The target is the large ribosomal subunit protein uL29m from Oomycota.

Target sequence: KQVIVGGEWKAWMLRQKSTDDLHKLWFVLLKERNALLTELQQCRAKNMGMPNPMRRTKVKKSMARIKLVLHERS

Starting nanobody, numbered sequentially along the chain: EVQLVESGGGLVQPGGSLTLSCAASGSIDSEYSWAWYRQAPGKKRELVAEIDDDRDPNYMDSVKGRFTISRDNAKNSVYLQMNSLRAEDTAVYYCAAILFKATGTAEIHWGQGTLVTVSS

A model of the two together, with the target as the first chain:
């Protein structure tokens, strides 16, 4: 099953969210980022590449976009 | 070094229209988002419009329906069509090119600004 989990959050989507919702989303994405890091570590321990590595990039970019939007509001 | 140059600002009467342009000199690819910000005297700079790498636009509420952002990746350019201009739209308008990096940071390049004055 090839499923794109944790789709990419674009800045325009994030601008529709309240500041409180953005902080909640940040925490959710932080958990996802940490889970993907653990998966990467496990793959490296098996001398294997991580499947669908763009998931890490997408979550990190989403978090960067949250920071930009929050900065615009401050 | 990427440099952004805005043009198209000027003096216009209320109800009038202007088209702002911004072109990059240097390497800007399709992964960049483009944005227009504005700053009126004594006020904080605020986002006016953004268009992302999927060409999805976003606007501040006060300009929705009046302003249209577009991008031309072949020309490394972004445009802002401003219609039904009001006195409160008077500001220096800044172009920005934004890259959201896999490191979790954003790289932002700013233009020098172009003045838009809406006055009778």
């Amino acid at each position: 099953k090839q499923v794109i989990v944790g789709g990419e959050w674009k800045a325009w989507m994030l601008r529709q969210k309240s500041t409180d919702d953005l902080h909640k989303l940040w925490f959710v994405l932080l958990k996802e980022r940490n889970a993907l890091l653990t998966e990467l570590q496990q793959c490296r321990a098996k001398n294997m590449g991580m499947p669908n590595p763009m998931r890490r990039t997408k979550v990190k970019k989403s978090m960067a976009r949250i920071k930009l939007v929050l900065h615009e509001r401050s | 070094e990427v440099q952004l140059v805005e043009s198209g600002g000027g003096l216009v009467q209320p109800g009038g229209s202007l088209t702002l342009s911004c072109a990059a000199s240097g390497s800007i690819d399709s992964e960049y988002s483009w944005a227009w910000y504005r700053q009126a005297p004594g006020k904080k700079r605020e986002l006016v419009a953004e268009i992302d790498d999927d060409r999805d636009p976003n606007y501040m509420d006060s300009v929705k329906g009046r302003f249209t952002i577009s991008r031309d990746n072949a020309k490394n350019s972004v445009y802002l069509q401003m219609n039904s201009l009001r006195a409160e739209d008077t500001a220096v308008y800044y172009c920005a090119a934004i890259l959201f990096k896999a490191t979790g940071t954003a790289e932002i390049h700013w233009g020098q600004g172009t003045l838009v004055t809406v006055s009778s």

Every structure and binding outcome here is a computed prediction, not a measurement.

Our first candidate changes Asp56 to Asn in the binder's CDR2, where the aspartate rests against target Trp12. Predicted affinity is far higher, and this becomes the parent sequence, on which further substitutions are made. The asparagine only grazes Trp12, so added contact is not the explanation. Perhaps a neutral amide is easier to shield from water beside an aromatic ring.

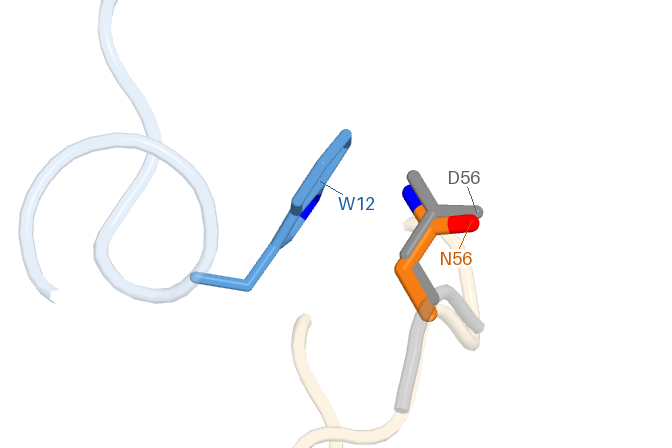
Asp56 to Asn beside target Trp12, with the old side chain in gray, the new one in orange and the target in blue. Each close-up shows one of several predicted models, with close polar atoms joined by dashes; the discussion ignores those that don't recur across predictions.

Next we take Leu99 to Arg, at a CDR3 position with no consistent target contact. The candidate ranks worse, so leucine stays. Arginine finds no lasting partner either, and the contacts leave the loss unexplained.

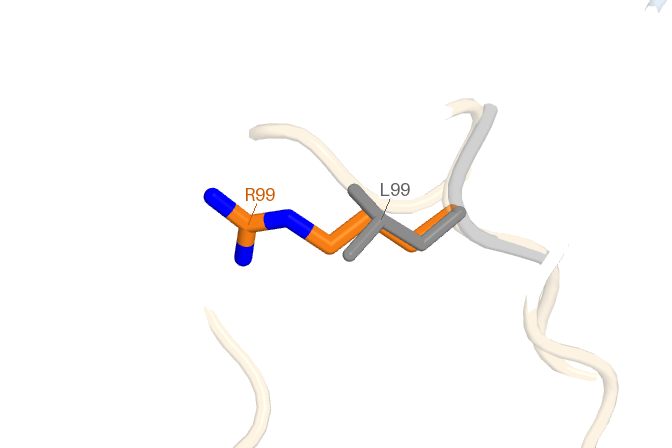
Leu99 to Arg, with no target residue near enough to draw.

In CDR2, Glu50 to Asp shortens a side chain that forms a salt bridge with target Arg15. Predicted affinity decreases, and we keep glutamate. The bridge survives, though binder Phe100 loses contact with target Lys61. Reaching Arg15 with a shorter acid may require a less favorable fit.

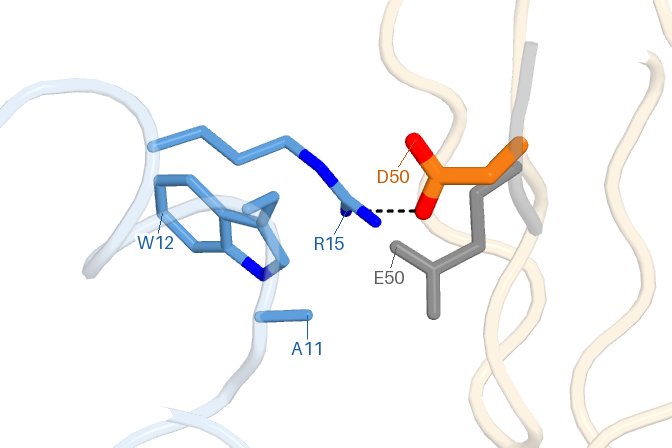
Glu50 to Asp, with target Ala11, Trp12 and Arg15.

Asp52 to Arg reverses the charge of a CDR2 residue in light contact with target Lys10 and Trp12. This is predicted to weaken binding greatly, and the parent sequence stands. The binder can no longer be placed reliably. A long, positive side chain could both crowd the site and repel Lys10.

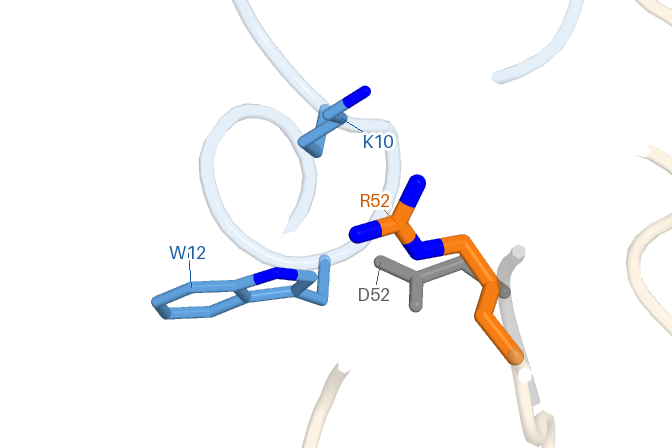
Asp52 to Arg, with target Lys10 and Trp12.

Now consider Gly104 to Arg in CDR3, where the glycine makes a backbone hydrogen bond to target Lys67. Predicted affinity is about the same, so glycine is retained. Arginine preserves that bond and lies against target Arg33, Lys60 and Met63. Elsewhere, binder Glu50 gains packing against target Arg15, while binder Phe100 loses target Lys61. Repulsion from the nearby Arg33 may cancel what the added contact offers.

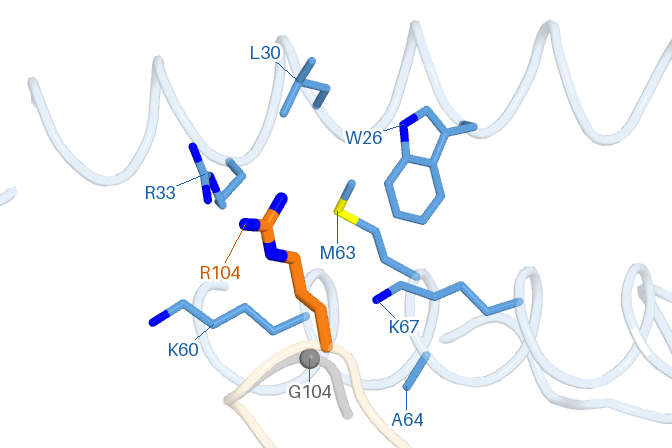
Gly104 to Arg, with target residues including Arg33, Lys60, Met63 and Lys67.

The next candidate combines Glu50 to Pro with Lys101 to Trp, Ala102 to Gln and Thr103 to Tyr. Glu50 pairs with target Arg15, while the three CDR3 residues skim the target around Thr57, Lys60 and Lys61. It ranks far worse and is dropped, with no dependable structure to inspect. Proline cannot make the salt bridge and may distort the backbone, but the bulkier loop could also be responsible.

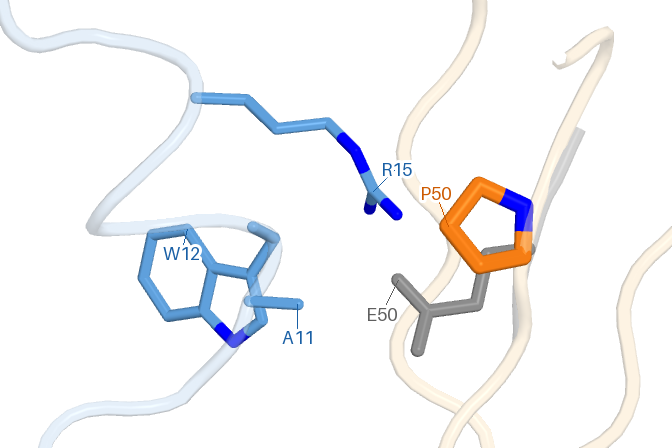
Glu50 to Pro, overlaid on the parent's pose, with target Ala11, Trp12 and Arg15.

We then pair Asn58 to Leu with Ala102 to Gln. The CDR2 asparagine touches target Trp12 and hydrogen-bonds to target Arg15; the alanine brushes target Thr57, Lys60 and Lys61. Predicted affinity is lower, and neither substitution is kept. Leucine contacts both of the asparagine's partners without the hydrogen bond, and glutamine settles against Thr57. Losing that bond may cost something, but we cannot separate the two changes.

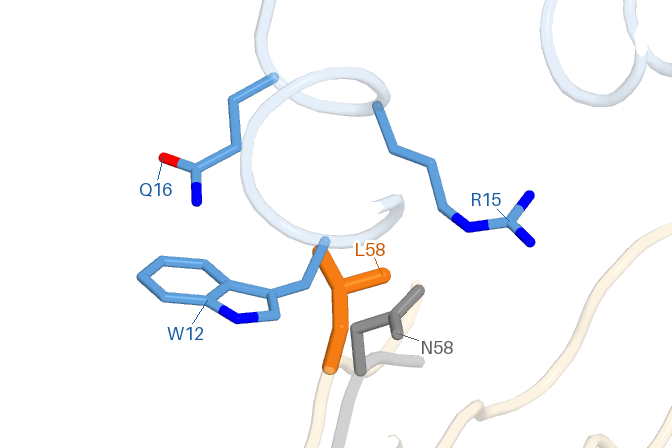
Asn58 to Leu, with target Trp12, Arg15 and Gln16.

Glu50 to Ile with Ala102 to Lys again alters the partner of target Arg15 and the alanine near target Lys60 and Lys61. Predicted affinity decreases sharply, and we return to the parent sequence. No convincing complex emerges. Either change is a plausible cause, since one removes a salt bridge and the other brings positive charge toward two lysines.

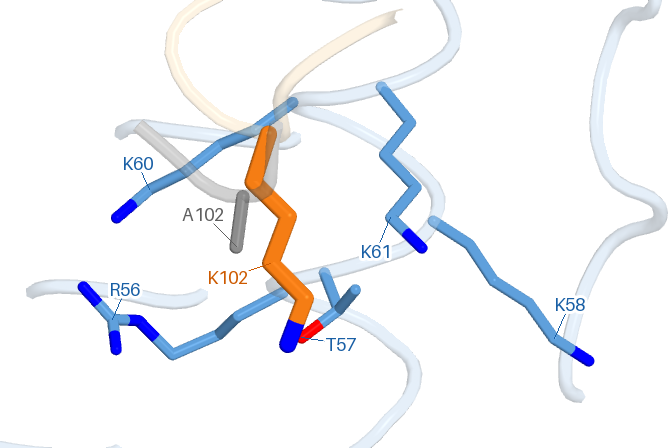
Ala102 to Lys, overlaid on the parent's pose, with target Arg56, Thr57, Lys58, Lys60 and Lys61.

What about Asp53 to Trp together with Thr105 to Leu? The CDR2 aspartate forms a salt bridge with target Lys10, and the CDR3 threonine just reaches target Ala64. The pair ranks far worse and is set aside. The binder's position becomes uncertain, possibly because tryptophan cannot replace the charge pairing, although the leucine may contribute.

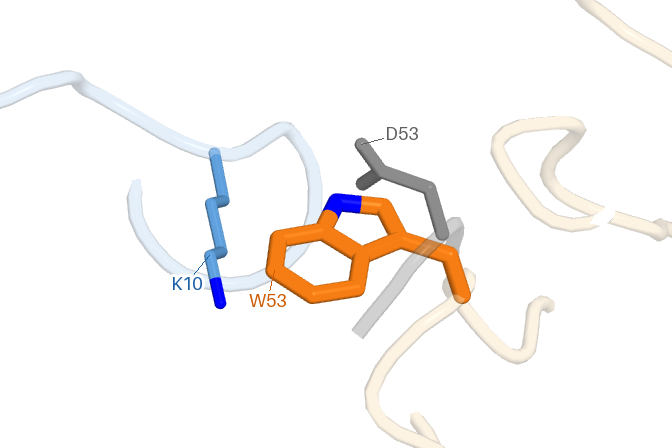
Asp53 to Trp, with target Lys10.

Ser33 to Asn in CDR1 and Pro57 to Leu in CDR2 replace two residues without any regular target contact. Predicted affinity increases, and both enter the parent sequence. Asn33 now lightly touches target Ala11, and Leu57 grazes target Trp12, while binder Phe100 loses target Lys61, a contact that seems dispensable. Such faint additions explain little; replacing proline might also let CDR2 settle differently.

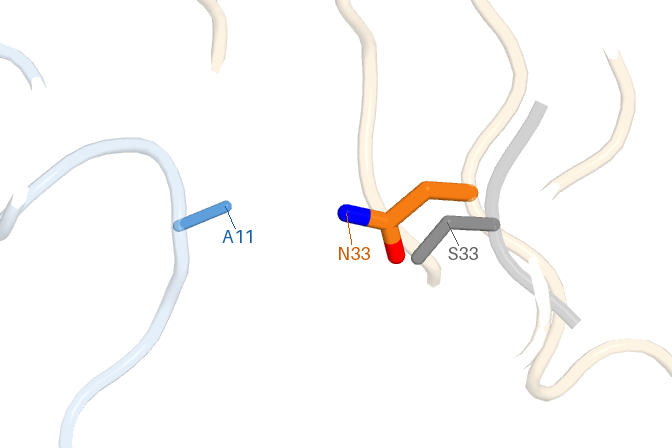
Ser33 to Asn, with target Ala11.

On that background come Glu31 to Asp, Asn33 to Asp, Leu57 to Thr and Lys101 to Leu. Glu31 in CDR1 has a salt bridge to target Lys61, and the others lightly touch target Ala11, Trp12 and Lys61, respectively. Predicted affinity is much lower, so all four are discarded. Yet those contacts persist, binder Glu50 gains packing against target Arg15, and binder Asp52 gains a hydrogen bond to target Trp12. The contacts do not account for this result.

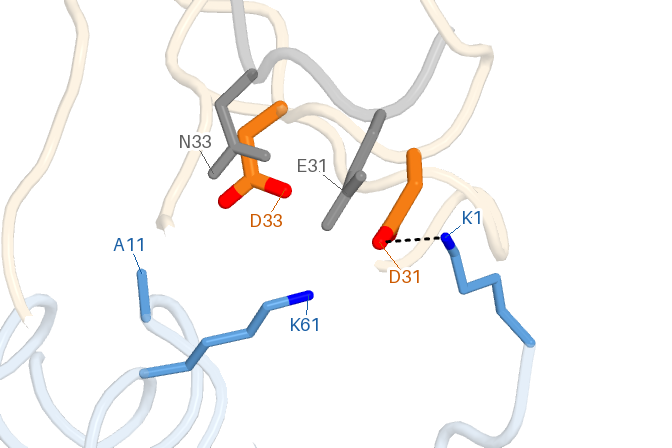
Glu31 to Asp and Asn33 to Asp, with target Lys1, Ala11 and Lys61.

In CDR3 we try Phe100 to Tyr with Ile108 to Ser. The phenylalanine lies across Ala64, Arg65 and Leu68 on a target helix, and the isoleucine just reaches that same Leu68. The combination is predicted to weaken binding and is not retained. Tyrosine keeps the ring's contacts, whereas serine loses touch with the target. Both add polarity, which may suit this largely nonpolar patch poorly.

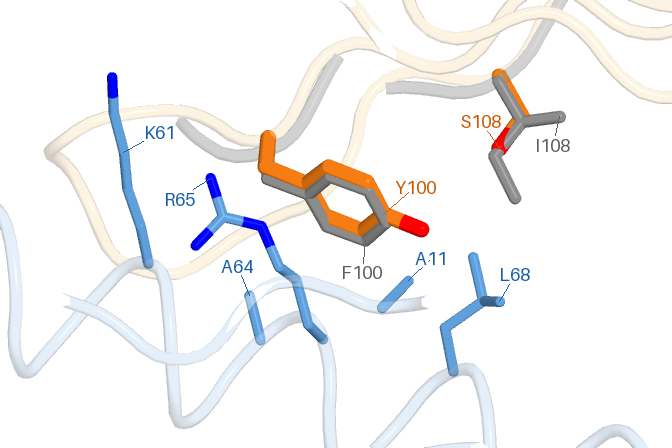
Phe100 to Tyr and Ile108 to Ser, with target residues including Ala64, Arg65 and Leu68.

Another candidate carries Asp29 to Ser and Glu31 to Asp in CDR1, plus Arg55 to Gly and Asn58 to Tyr in CDR2. Glu31 pairs with target Lys61, Asn58 sits against target Trp12 and Arg15, and the other two have no stable partner. It ranks better and becomes the parent sequence. Tyr58 keeps both neighbors, while positions 29, 31 and 55 make no lasting contact, so the Lys61 bridge is gone. An aromatic ring suits tryptophan and arginine neighbors, but we cannot credit it alone.

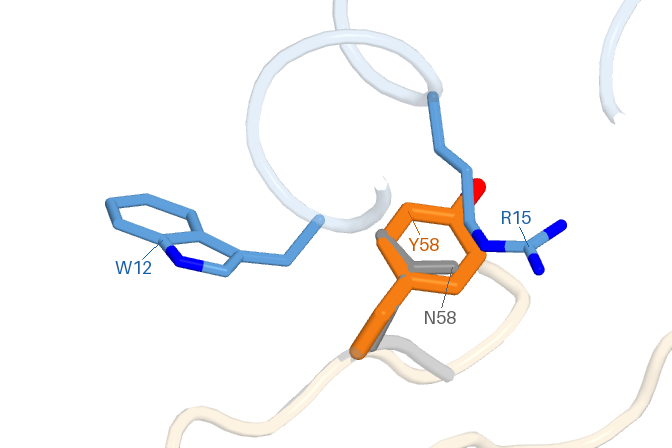
Asn58 to Tyr, with target Trp12 and Arg15.

From here we make Asp31 to Tyr, Asp54 to Trp, Phe100 to Gln and Ala102 to Tyr. Asp31 has no regular partner, Asp54 forms a salt bridge with target Lys10, Phe100 covers the target helix, and Ala102 now rests on target Thr57. Predicted affinity is far lower, and the candidate is dropped. Its placement is unreliable, but losing both a salt bridge and the ring on the helix is a plausible cause.

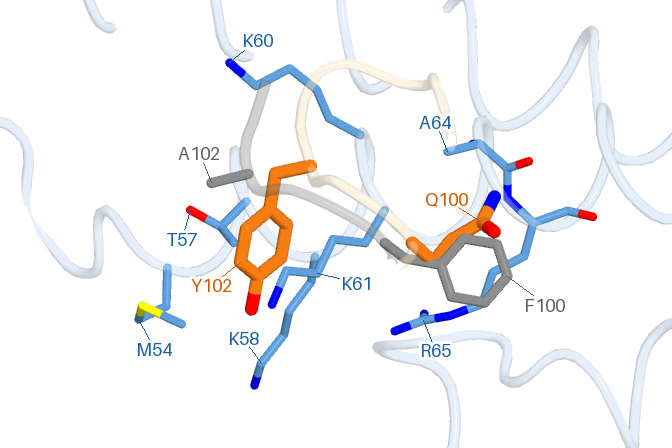
Ala102 to Tyr and Phe100 to Gln, overlaid on the parent's pose, with target residues including Thr57, Lys61, Ala64 and Arg65.

Next are Asp54 to Glu, Tyr58 to Glu, Thr103 to Asp and Gly104 to Trp. The CDR2 pair engages target Lys10, Trp12 and Arg15, while the CDR3 pair skims target Lys60, Ala64 and Lys67. This set ranks far worse, leaving the parent sequence unchanged. No trustworthy arrangement is found, despite the extra acids facing a basic surface. Removing the ring at 58 or forcing tryptophan into a glycine position could be the reason.

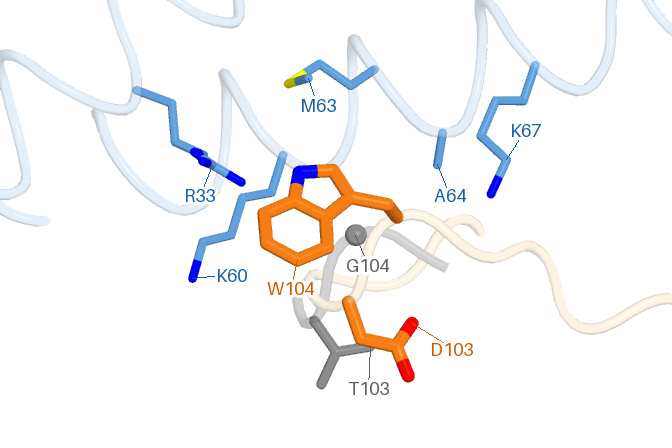
Gly104 to Trp and Thr103 to Asp, with target Arg33, Lys60, Met63, Ala64 and Lys67.

Phe100 to Glu with Gly104 to Ser changes the ring over target Ala64, Arg65 and Leu68, and the glycine that brushes the same helix. Predicted affinity decreases steeply, and neither is carried forward. The complex is too uncertain to read. Putting a charge against alanine and leucine is probably costly, though the serine is not tested alone.

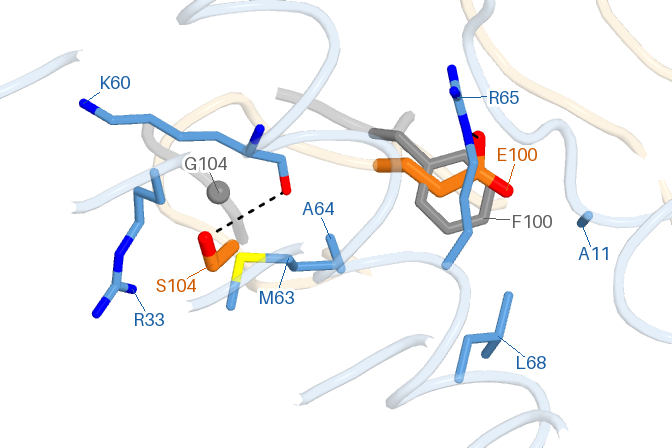
Phe100 to Glu and Gly104 to Ser, with target residues including Lys60, Ala64, Arg65 and Leu68.

Asp53 to Glu lengthens one of the acids paired with target Lys10. The ranking is essentially unchanged, and aspartate stays. Glutamate holds Lys10 and also bridges to target Arg65. The added attraction may be offset by the cost of ordering a more flexible side chain.

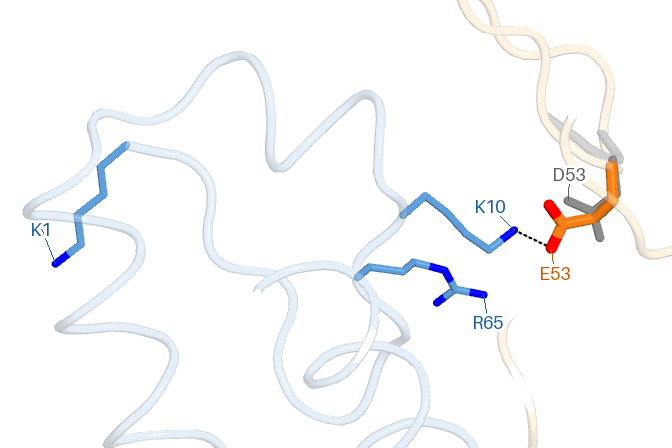
Asp53 to Glu, with target Lys1, Lys10 and Arg65.

Asp52 to Tyr puts a ring where the aspartate lightly contacts target Lys10 and Trp12. It is predicted to weaken binding substantially and is rejected. As with arginine here, the binder finds no well-defined position. Because tyrosine is neutral, excess bulk or loss of the acid fits both results better than repulsion alone.

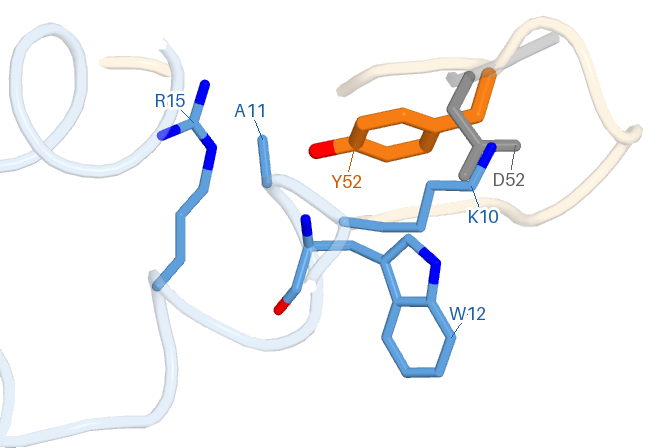
Asp52 to Tyr, with target Lys10, Ala11, Trp12 and Arg15.

Tyr58 to Phe removes the hydroxyl from the ring lying against target Trp12 and Arg15. Predicted affinity holds about level, and tyrosine remains. Phenylalanine keeps both contacts, suggesting that the hydroxyl contributes little.

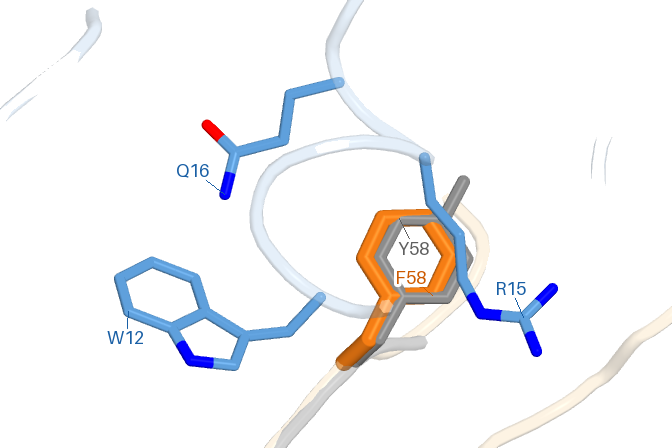
Tyr58 to Phe, with target Trp12, Arg15 and Gln16.

The best design overall therefore carries Asp29 to Ser, Glu31 to Asp, Ser33 to Asn, Arg55 to Gly, Asp56 to Asn, Pro57 to Leu and Asn58 to Tyr. It ranks far better than the starting nanobody, and its interface is confidently predicted.

Its sequence is: EVQLVESGGGLVQPGGSLTLSCAASGSISSDYNWAWYRQAPGKKRELVAEIDDDGNLYYMDSVKGRFTISRDNAKNSVYLQMNSLRAEDTAVYYCAAILFKATGTAEIHWGQGTLVTVSS

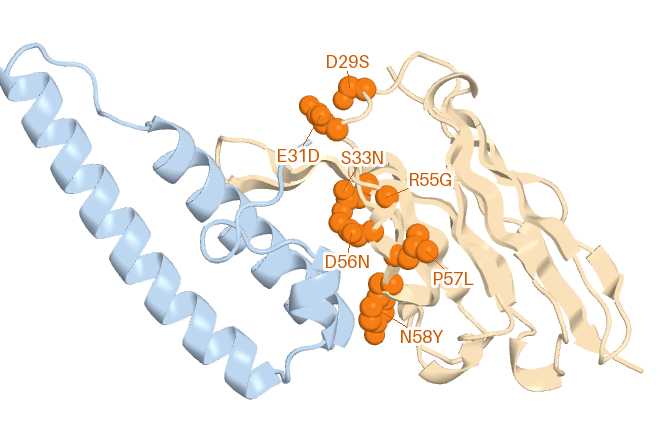
The whole final complex, with the target in pale blue, the binder in pale orange and side chains that differ from the start as orange spheres.

So what does this target want from a binder? The predictions favor well-placed acids in CDR2: glutamate rather than aspartate at 50 for target Arg15, and acids at 53 and 54 for target Lys10, with either length tolerated at 53. Around target Trp12, they favor neutral asparagine at 56, the only gain traced to a single substitution, and accept tyrosine or phenylalanine about equally at 58.

On the target helix bearing Ala64, Arg65 and Leu68, the favored design presents nonpolar Ile98 and Phe100, with its small Ala102 against target Thr57. The framework also takes part, although these positions are never varied: binder Tyr37 hydrogen-bonds to target Glu72, binder Lys44 to the backbone of target Ser74, and binder Leu47 lies against target Arg15.

The predictions disfavor large residues at binder position 52 and arginine at 99. They also disfavor combinations that remove the acids at 50, 53 or 54, or make position 100 more polar. Extra contacts alone, even a new salt bridge, do not reliably raise predicted affinity.